A serine flanked by an aspartate and a threonine marks the largely helical site addressed here, on an anti-anti-sigma regulatory factor from Thermaerobacter. The binder is a 118-residue nanobody. Every structure and binding effect described here is a computed prediction, not a measurement.

Target sequence: MDDVLQLPAGSGHRLLLNGDLDFERAERIAAALQRYAGGPVVLDLSRCQFIDSTGIGVLVDALRSYAARGIEVTAVRVRPAVFEVLEIVGAVDVFGRGLFEIVLDEGEDA

Starting binder: EVQLVESGGGLVQPGGSLRLSCAASGFTFRYFFYSWVRQAPGKGLEWIGRILFFGKTDYNPSLKSLVTISRDNSKNTLYLQMNSLRAEDTATYYCARGRRPRGEFDYWGQGTTVTVSS

A model of the two together, with the target as the first chain:
Amino acid sequence: MDDVLQLPAGSGHRLLLNGDLDFERAERIAAALQRYAGGPVVLDLSRCQFIDSTGIGVLVDALRSYAARGIEVTAVRVRPAVFEVLEIVGAVDVFGRGLFEIVLDEGEDA
Amino acid sequence: EVQLVESGGGLVQPGGSLRLSCAASGFTFRYFFYSWVRQAPGKGLEWIGRILFFGKTDYNPSLKSLVTISRDNSKNTLYLQMNSLRAEDTATYYCARGRRPRGEFDYWGQGTTVTVSS
Repeated sequence: MDDVLQLPAGSGHRLLLNGDLDFERAERIAAALQRYAGGPVVLDLSRCQFIDSTGIGVLVDALRSYAARGIEVTAVRVRPAVFEVLEIVGAVDVFGRGLFEIVLDEGEDA
Repeated sequence: EVQLVESGGGLVQPGGSLRLSCAASGFTFRYFFYSWVRQAPGKGLEWIGRILFFGKTDYNPSLKSLVTISRDNSKNTLYLQMNSLRAEDTATYYCARGRRPRGEFDYWGQGTTVTVSS
């Protein structure tokens, strides 16, 4: 089972994280996000019910890496519980509220 | 291996100031939350405060006016600044690593002892 599904989205891709972004999965997800080198990207965390500090770090590092490499991140899709954590820790303020799309349903892999 | 090593403790006079350090190794320092906790002789653990991913801090209300927590991600180091010290601040001071904003600590340092005495 892949930890990150790469799905076509317009001229770029939607990277759908297939589960929680936590300590146990963080390294594999980080590696998968780092390997992406395509066009504009949507980071889809709609299947992520839980995120811990390691997962936040992976997300932050990916966002900063894409910016440095000229890859536009068009949205970060998150469920309300994950958004609340990102807001508490300050990530929403750092990256801008408009980057985050709060979703109620899990992302489809098609 | 994960290590947290406190330093900077010692003898200080009442009214004095002291800065404690917590040096981290064996993990990606910037990925975690940190707390300072103290234990006075014969007493239980007392939470001092915490610092979150982007530098946001929360403090024990009873200690808020006396302490400042900071982190330097480039040096993998956590700091505790203490001011206006009193004899009741005599304790062993620990740094602790956390994974969640309001969750458990998974690693602790061995502590550094501060004695406030004339």

Numbering runs sequentially along each chain, without an antibody scheme. Target residues are identified as such, and all others belong to the binder.

In CDR1, R30 and Y31 meet target D61, while F33 rests on target S53 and V89. In CDR2, L52, F53 and F54 cover a mostly nonpolar surface. In CDR3, R99, R100 and P101 reach target F23, F50 and I88, respectively. Each step mutates the reference, meaning the best design so far, and is judged against it.

Is F54I likely to harm binding?

Prediction: Yes, it is likely harmful. F54 lies against target V60, G90, A91 and V94, and with isoleucine the binder cannot be placed reliably. A broad ring probably covers this patch better than a shorter, branched side chain. F54 stays.

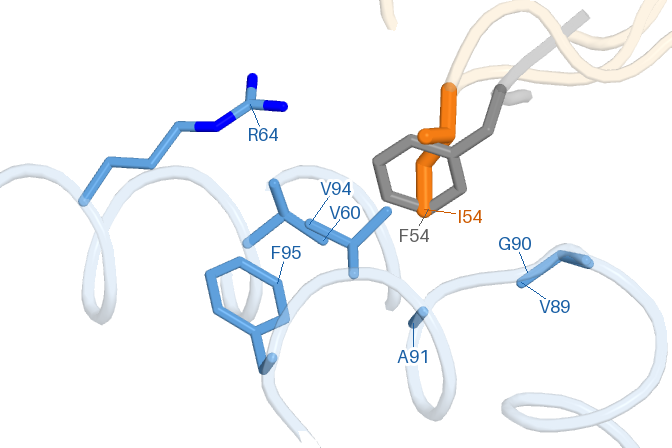
F54I is shown with the old side chain gray, the new one orange, and target residues including V60, A91 and V94 blue. The close-ups each come from a single predicted structure, whose polar contacts are dashed; the text follows the consensus of the predictions, so the two can differ.

Is the pair Y31D and L52W affinity-enhancing, affinity-reducing or neutral?

Prediction: Affinity-reducing. Y31 hydrogen-bonds to target D61 and L52 touches target I88, but the variant's position is uncertain. Aspartate may repel target D61, or tryptophan may be too bulky. The effects cannot be separated, and neither mutation is kept.

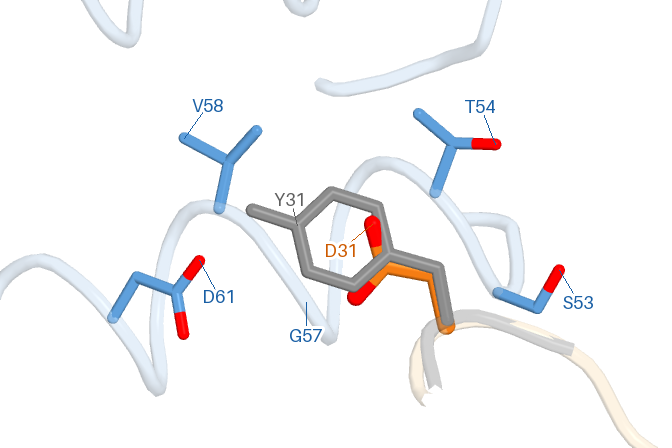
Y31D is overlaid on the earlier pose, near target T54, G57 and D61.

Would ordering P101I give you a better binder?

Prediction: Yes, a better one is expected. Proline touches target I88, whereas isoleucine also reaches target V89, plausibly making fuller use of these two nonpolar neighbours. Elsewhere, R99 gains a salt bridge to target D52, and F53 exchanges target V60 for S53. This becomes the reference.

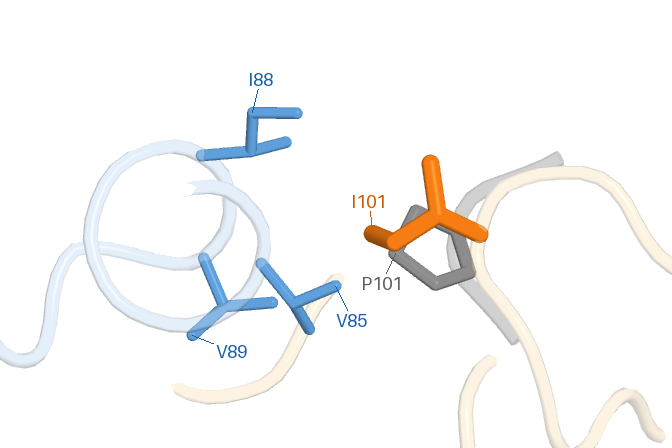
P101I is shown beside target V85, I88 and V89.

Is L52T likely to strengthen binding?

Prediction: No, it probably weakens it greatly. L52 only grazes target I88 and V89, yet the threonine variant has no dependable pose. Such light contact hardly explains the loss, though leucine may support neighbouring binder side chains. L52 stays.

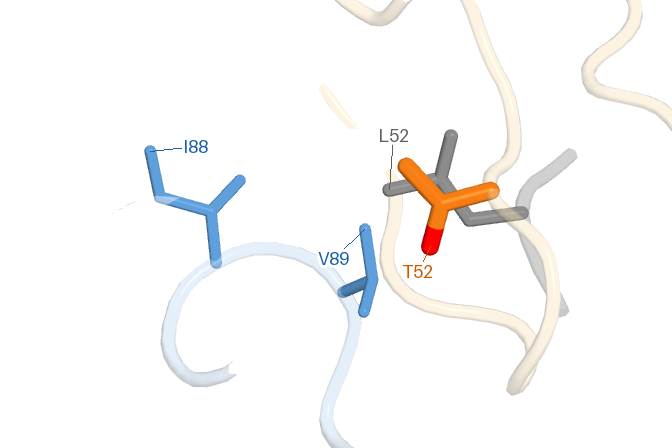
L52T is shown beside target I88 and V89.

At a best estimate, does R30E with F53W strengthen, weaken or preserve binding?

Prediction: It weakens binding sharply, by this estimate. R30 forms a salt bridge with target D61, and F53 lies on target S53, I56 and G57. No clear complex emerges after the change. Charge repulsion and crowding by the larger ring are both plausible, and both mutations are dropped.

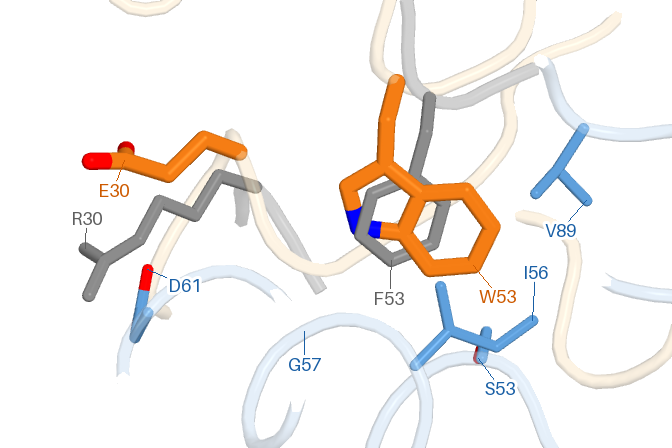
R30E and F53W appear with target S53, I56, G57 and D61.

Is F33W likely to hurt binding?

Prediction: No, it is likely neutral. Tryptophan keeps phenylalanine's contacts with target S53 and V89 and adds target I56, while F53 shifts from target S53 to V60. There seems to be room for a larger aromatic but no net reward, so F33 remains.

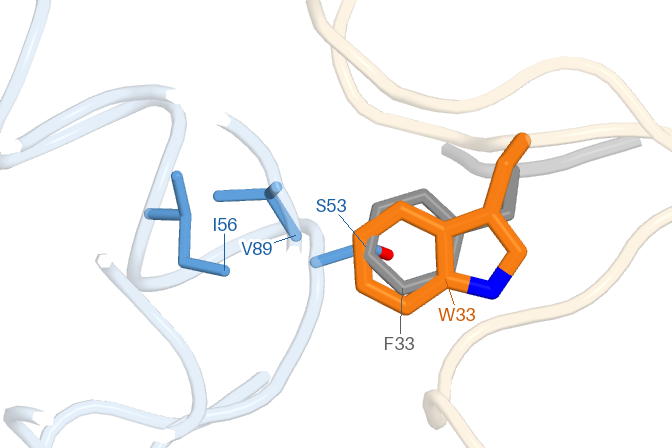
F33W is shown among target S53, I56 and V89.

How would you categorise F33H: enhancing, reducing or neutral for affinity?

Prediction: Affinity-reducing. Histidine loses target V89 and only brushes target S53. Hydrogen bonds from Y31 to target S53 and from K56 to the target I88 backbone also disappear. A smaller, more polar ring seems to seat the binder less well, and it is not kept.

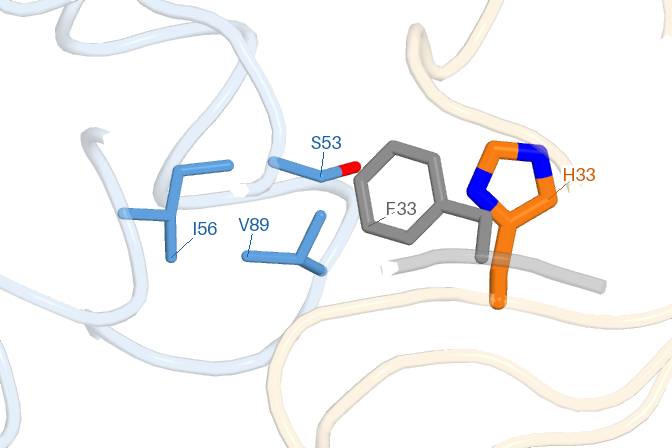
F33H appears with target S53, I56 and V89.

Would I101M give you a better binder than you have now?

Prediction: No, a worse one is expected. Methionine retains target I88 but loses target V89, and the salt bridge from R99 to target D52 goes too. Branched isoleucine may fit here better than a flexible chain, and it stays.

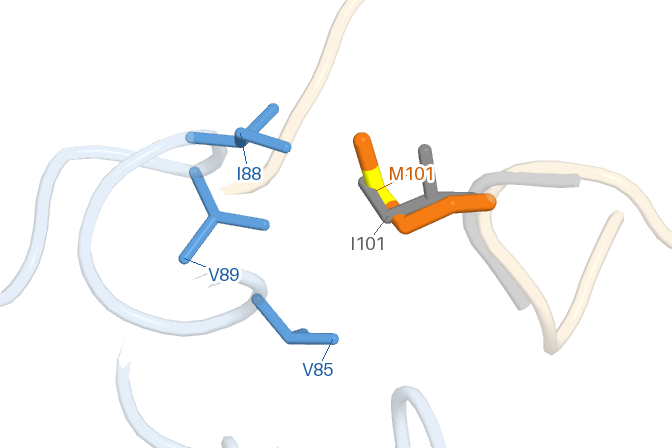
I101M is shown near target V85, I88 and V89.

Is F33L likely to tighten binding?

Prediction: No, it probably makes it much weaker. With leucine replacing the ring against target S53 and V89, the binder has no trustworthy placement. Nonpolar character alone appears insufficient, and the reference is unchanged.

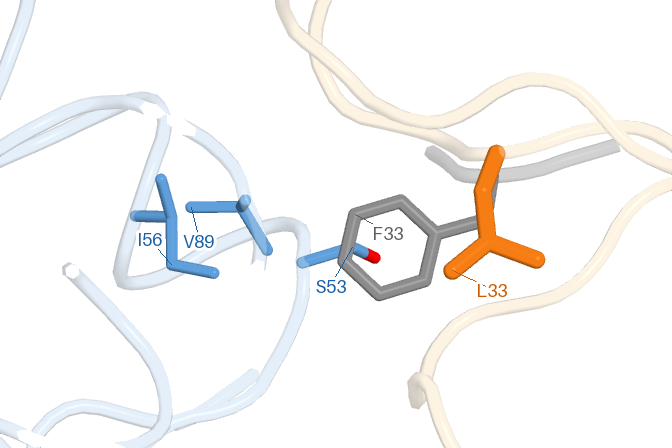
F33L is drawn with target S53, I56 and V89.

What is your estimate for F33V: stronger, weaker or preserved binding?

Prediction: Far weaker, as computed. Valine is shorter still and probably cannot span target S53 and V89 as phenylalanine does, although its own contacts are uncertain. F33 is retained.

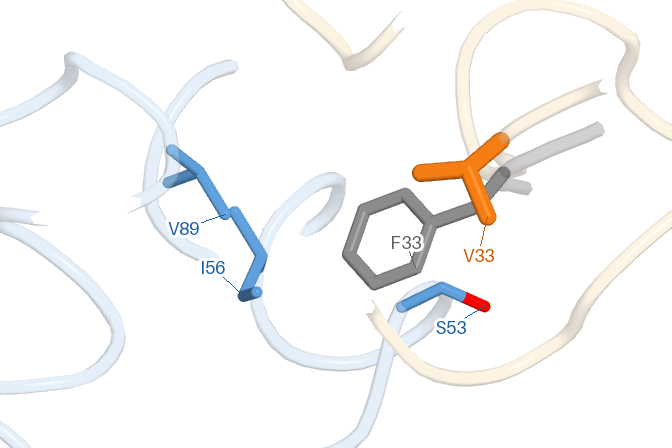
F33V is shown next to target S53, I56 and V89.

Is F32H likely to be harmful to binding?

Prediction: Yes, likely very harmful. F32 merely skims target S53 and T54, so direct contacts do not explain why the variant lacks a settled pose. The ring may help shape CDR1 between two contacting residues. F32 stays.

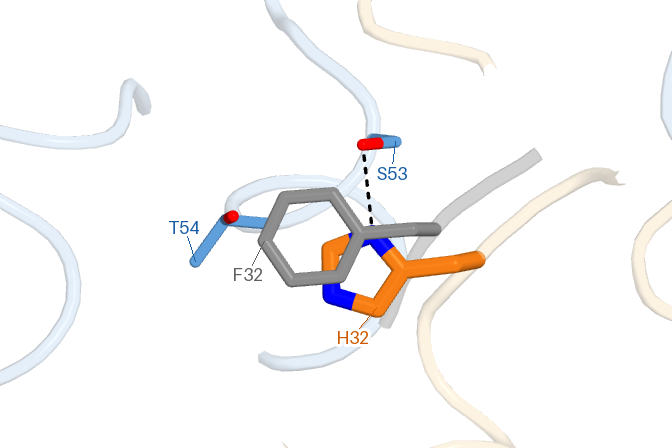
F32H appears beside target S53 and T54.

Does F54S count as affinity-enhancing, affinity-reducing or neutral?

Prediction: Strongly affinity-reducing. The ring covering target V60, G90, A91 and V94 is gone, and no convincing complex remains. Small, polar serine presumably leaves that nonpolar patch bare, and it is discarded.

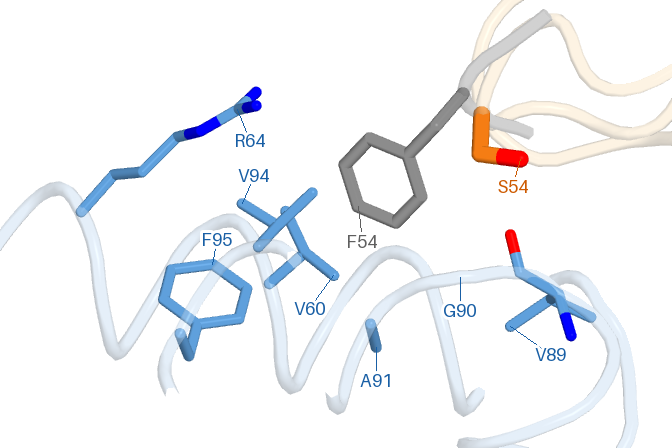
F54S is overlaid on the earlier pose, near target V60, G90, A91 and V94.

Would ordering F33R improve on your current binder?

Prediction: No, a much worse binder is expected. Arginine brings a flexible, charged chain to the place where a ring meets target S53 and V89, and the pose becomes unreliable. Burying that charge is probably costly. The reference stands.

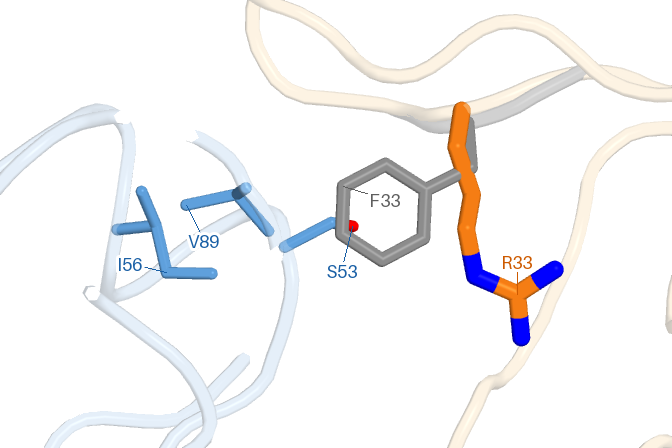
F33R is overlaid on the earlier pose, with target S53, I56 and V89.

Is E104P likely to strengthen binding?

Prediction: Yes, likely. Neither side chain makes lasting contact with the target, but I101 gains target V85 and F53 trades target S53 for V60. The effect seems indirect: proline may stiffen CDR3, or removing a negative charge may suit this acidic target. E104P joins the reference.

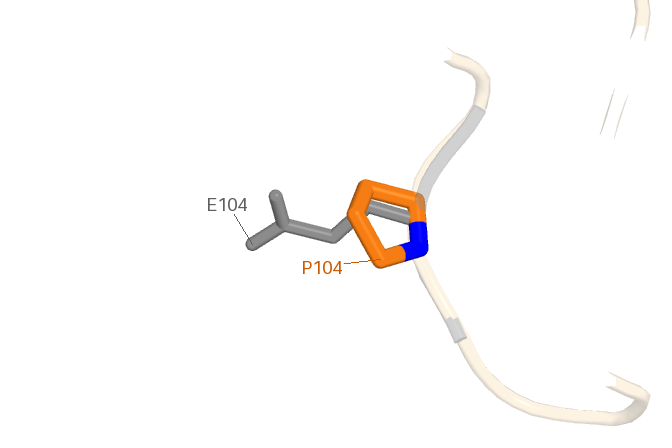
E104P is shown with no target residue close enough to draw.

By your best estimate, do R30I and Y31F together strengthen, weaken or preserve binding?

Prediction: They weaken it greatly, by this estimate. I30 loses arginine's salt bridge to target D61. F31 keeps contact with target S53, T54 and G57 but lacks the hydroxyl to bond with target D61. Leaving that aspartate without either partner is a likely cause, though each mutation's share is unknown. Neither is kept.

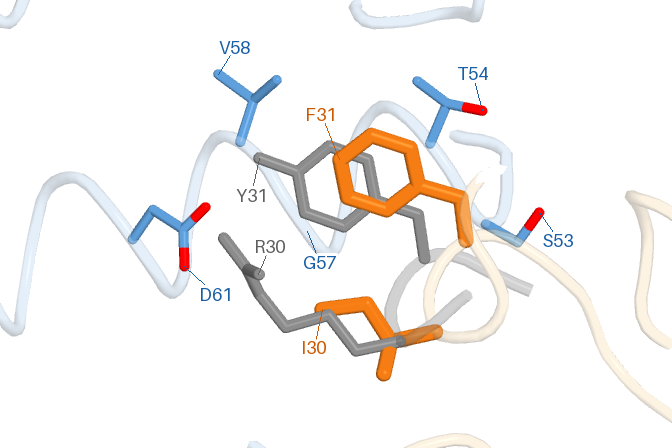
R30I and Y31F appear with target S53, T54, G57 and D61.

Is combining G98S and R100Y likely to harm binding?

Prediction: No, it is likely very beneficial. Position 98 only brushes target S53 before and after, while Y100 lies against target F50 and D52, where arginine just grazed the latter. F32 gains packing against target T54, and R99 against target D52 and T54, though R99 loses one hydrogen bond to target S53 and I101 loses target V85. Tyrosine may supply a better packing surface and serine may steady the loop, but the credit belongs to the pair. Both enter the reference.

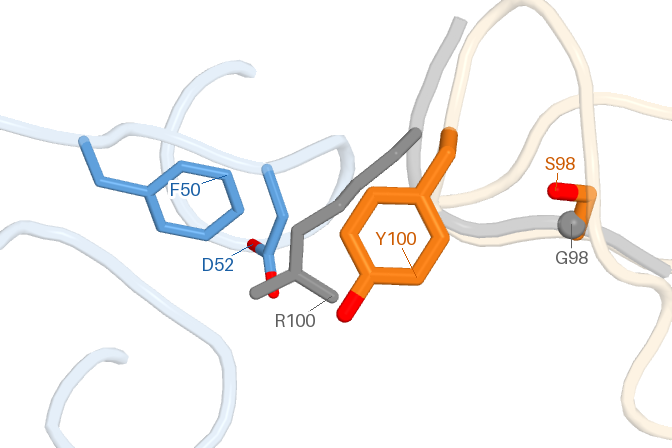
G98S and R100Y are shown with target F50 and D52.

Where does Y31H fall: affinity-enhancing, affinity-reducing or neutral?

Prediction: Affinity-enhancing. Histidine preserves the hydrogen bonds to target S53 and D61 and the packing against target T54, G57 and V58. It no longer packs against target D61, but adds a bond between its backbone and that of target T54. The smaller ring may let the loop settle closer. Y31H is carried forward.

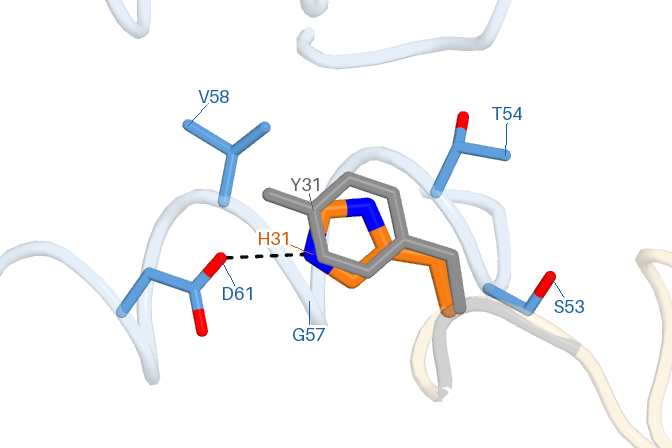
Y31H is shown among target S53, T54, G57, V58 and D61.

Would ordering R30K get you a better binder?

Prediction: No, an equivalent one is expected. Lysine forms a salt bridge to target D61 just as arginine does, suggesting that the positive charge matters more than its exact shape. The reference keeps R30.

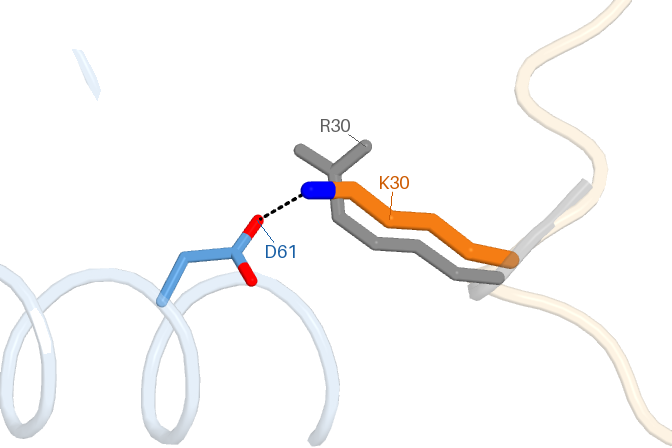
R30K is shown beside target D61.

Is R99N likely to make binding stronger?

Prediction: No, it probably weakens it severely. Arginine lies along target F23, D52 and T54 and forms a salt bridge with the aspartate. Asparagine hydrogen-bonds to target D52, S53 and T54 but gives up the salt bridge and target F23, while H31 and F32 also lose packing. The added hydrogen bonds apparently cannot replace arginine's reach and charge, so R99 stays.

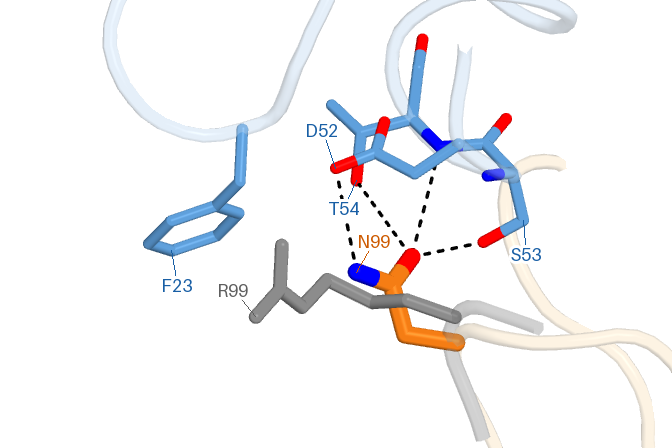
R99N appears with target F23, D52, S53 and T54.

The best design overall carries Y31H, G98S, R100Y, P101I and E104P. It is predicted to bind far better than the start, with a confidently modelled interface.

Final binder: EVQLVESGGGLVQPGGSLRLSCAASGFTFRHFFYSWVRQAPGKGLEWIGRILFFGKTDYNPSLKSLVTISRDNSKNTLYLQMNSLRAEDTATYYCARSRYIRGPFDYWGQGTTVTVSS

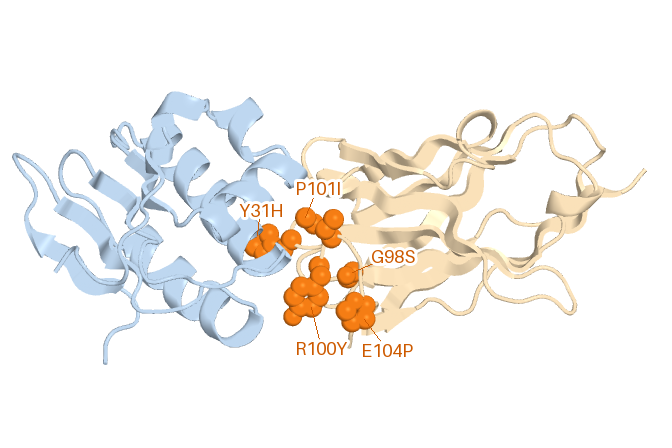
The final complex shows the target in pale blue, the binder in pale orange, and side chains that differ from the start as orange spheres.

Against this target, the predictions favor a binder that partners two aspartates and covers the nonpolar surface nearby. Target D61 is best served by arginine or lysine at binder position 30 and a hydrogen-bonding ring at 31, with histidine ahead of tyrosine. Target D52 and F23 suit the long, charged R99, accompanied by S98 and Y100 as a pair.

For the nonpolar surface, they favor phenylalanine at binder position 54 over target V60, A91 and V94, phenylalanine or tryptophan at 33, and isoleucine at 101 against target I88 and V89. F32, L52 and P104 are worth keeping despite little or no direct contact. The predictions argue against smaller or charged side chains at 33, losing the ring at 54, polar replacements at 32 and 52, stripping target D61 of its partners, and trading R99 for a short polar residue.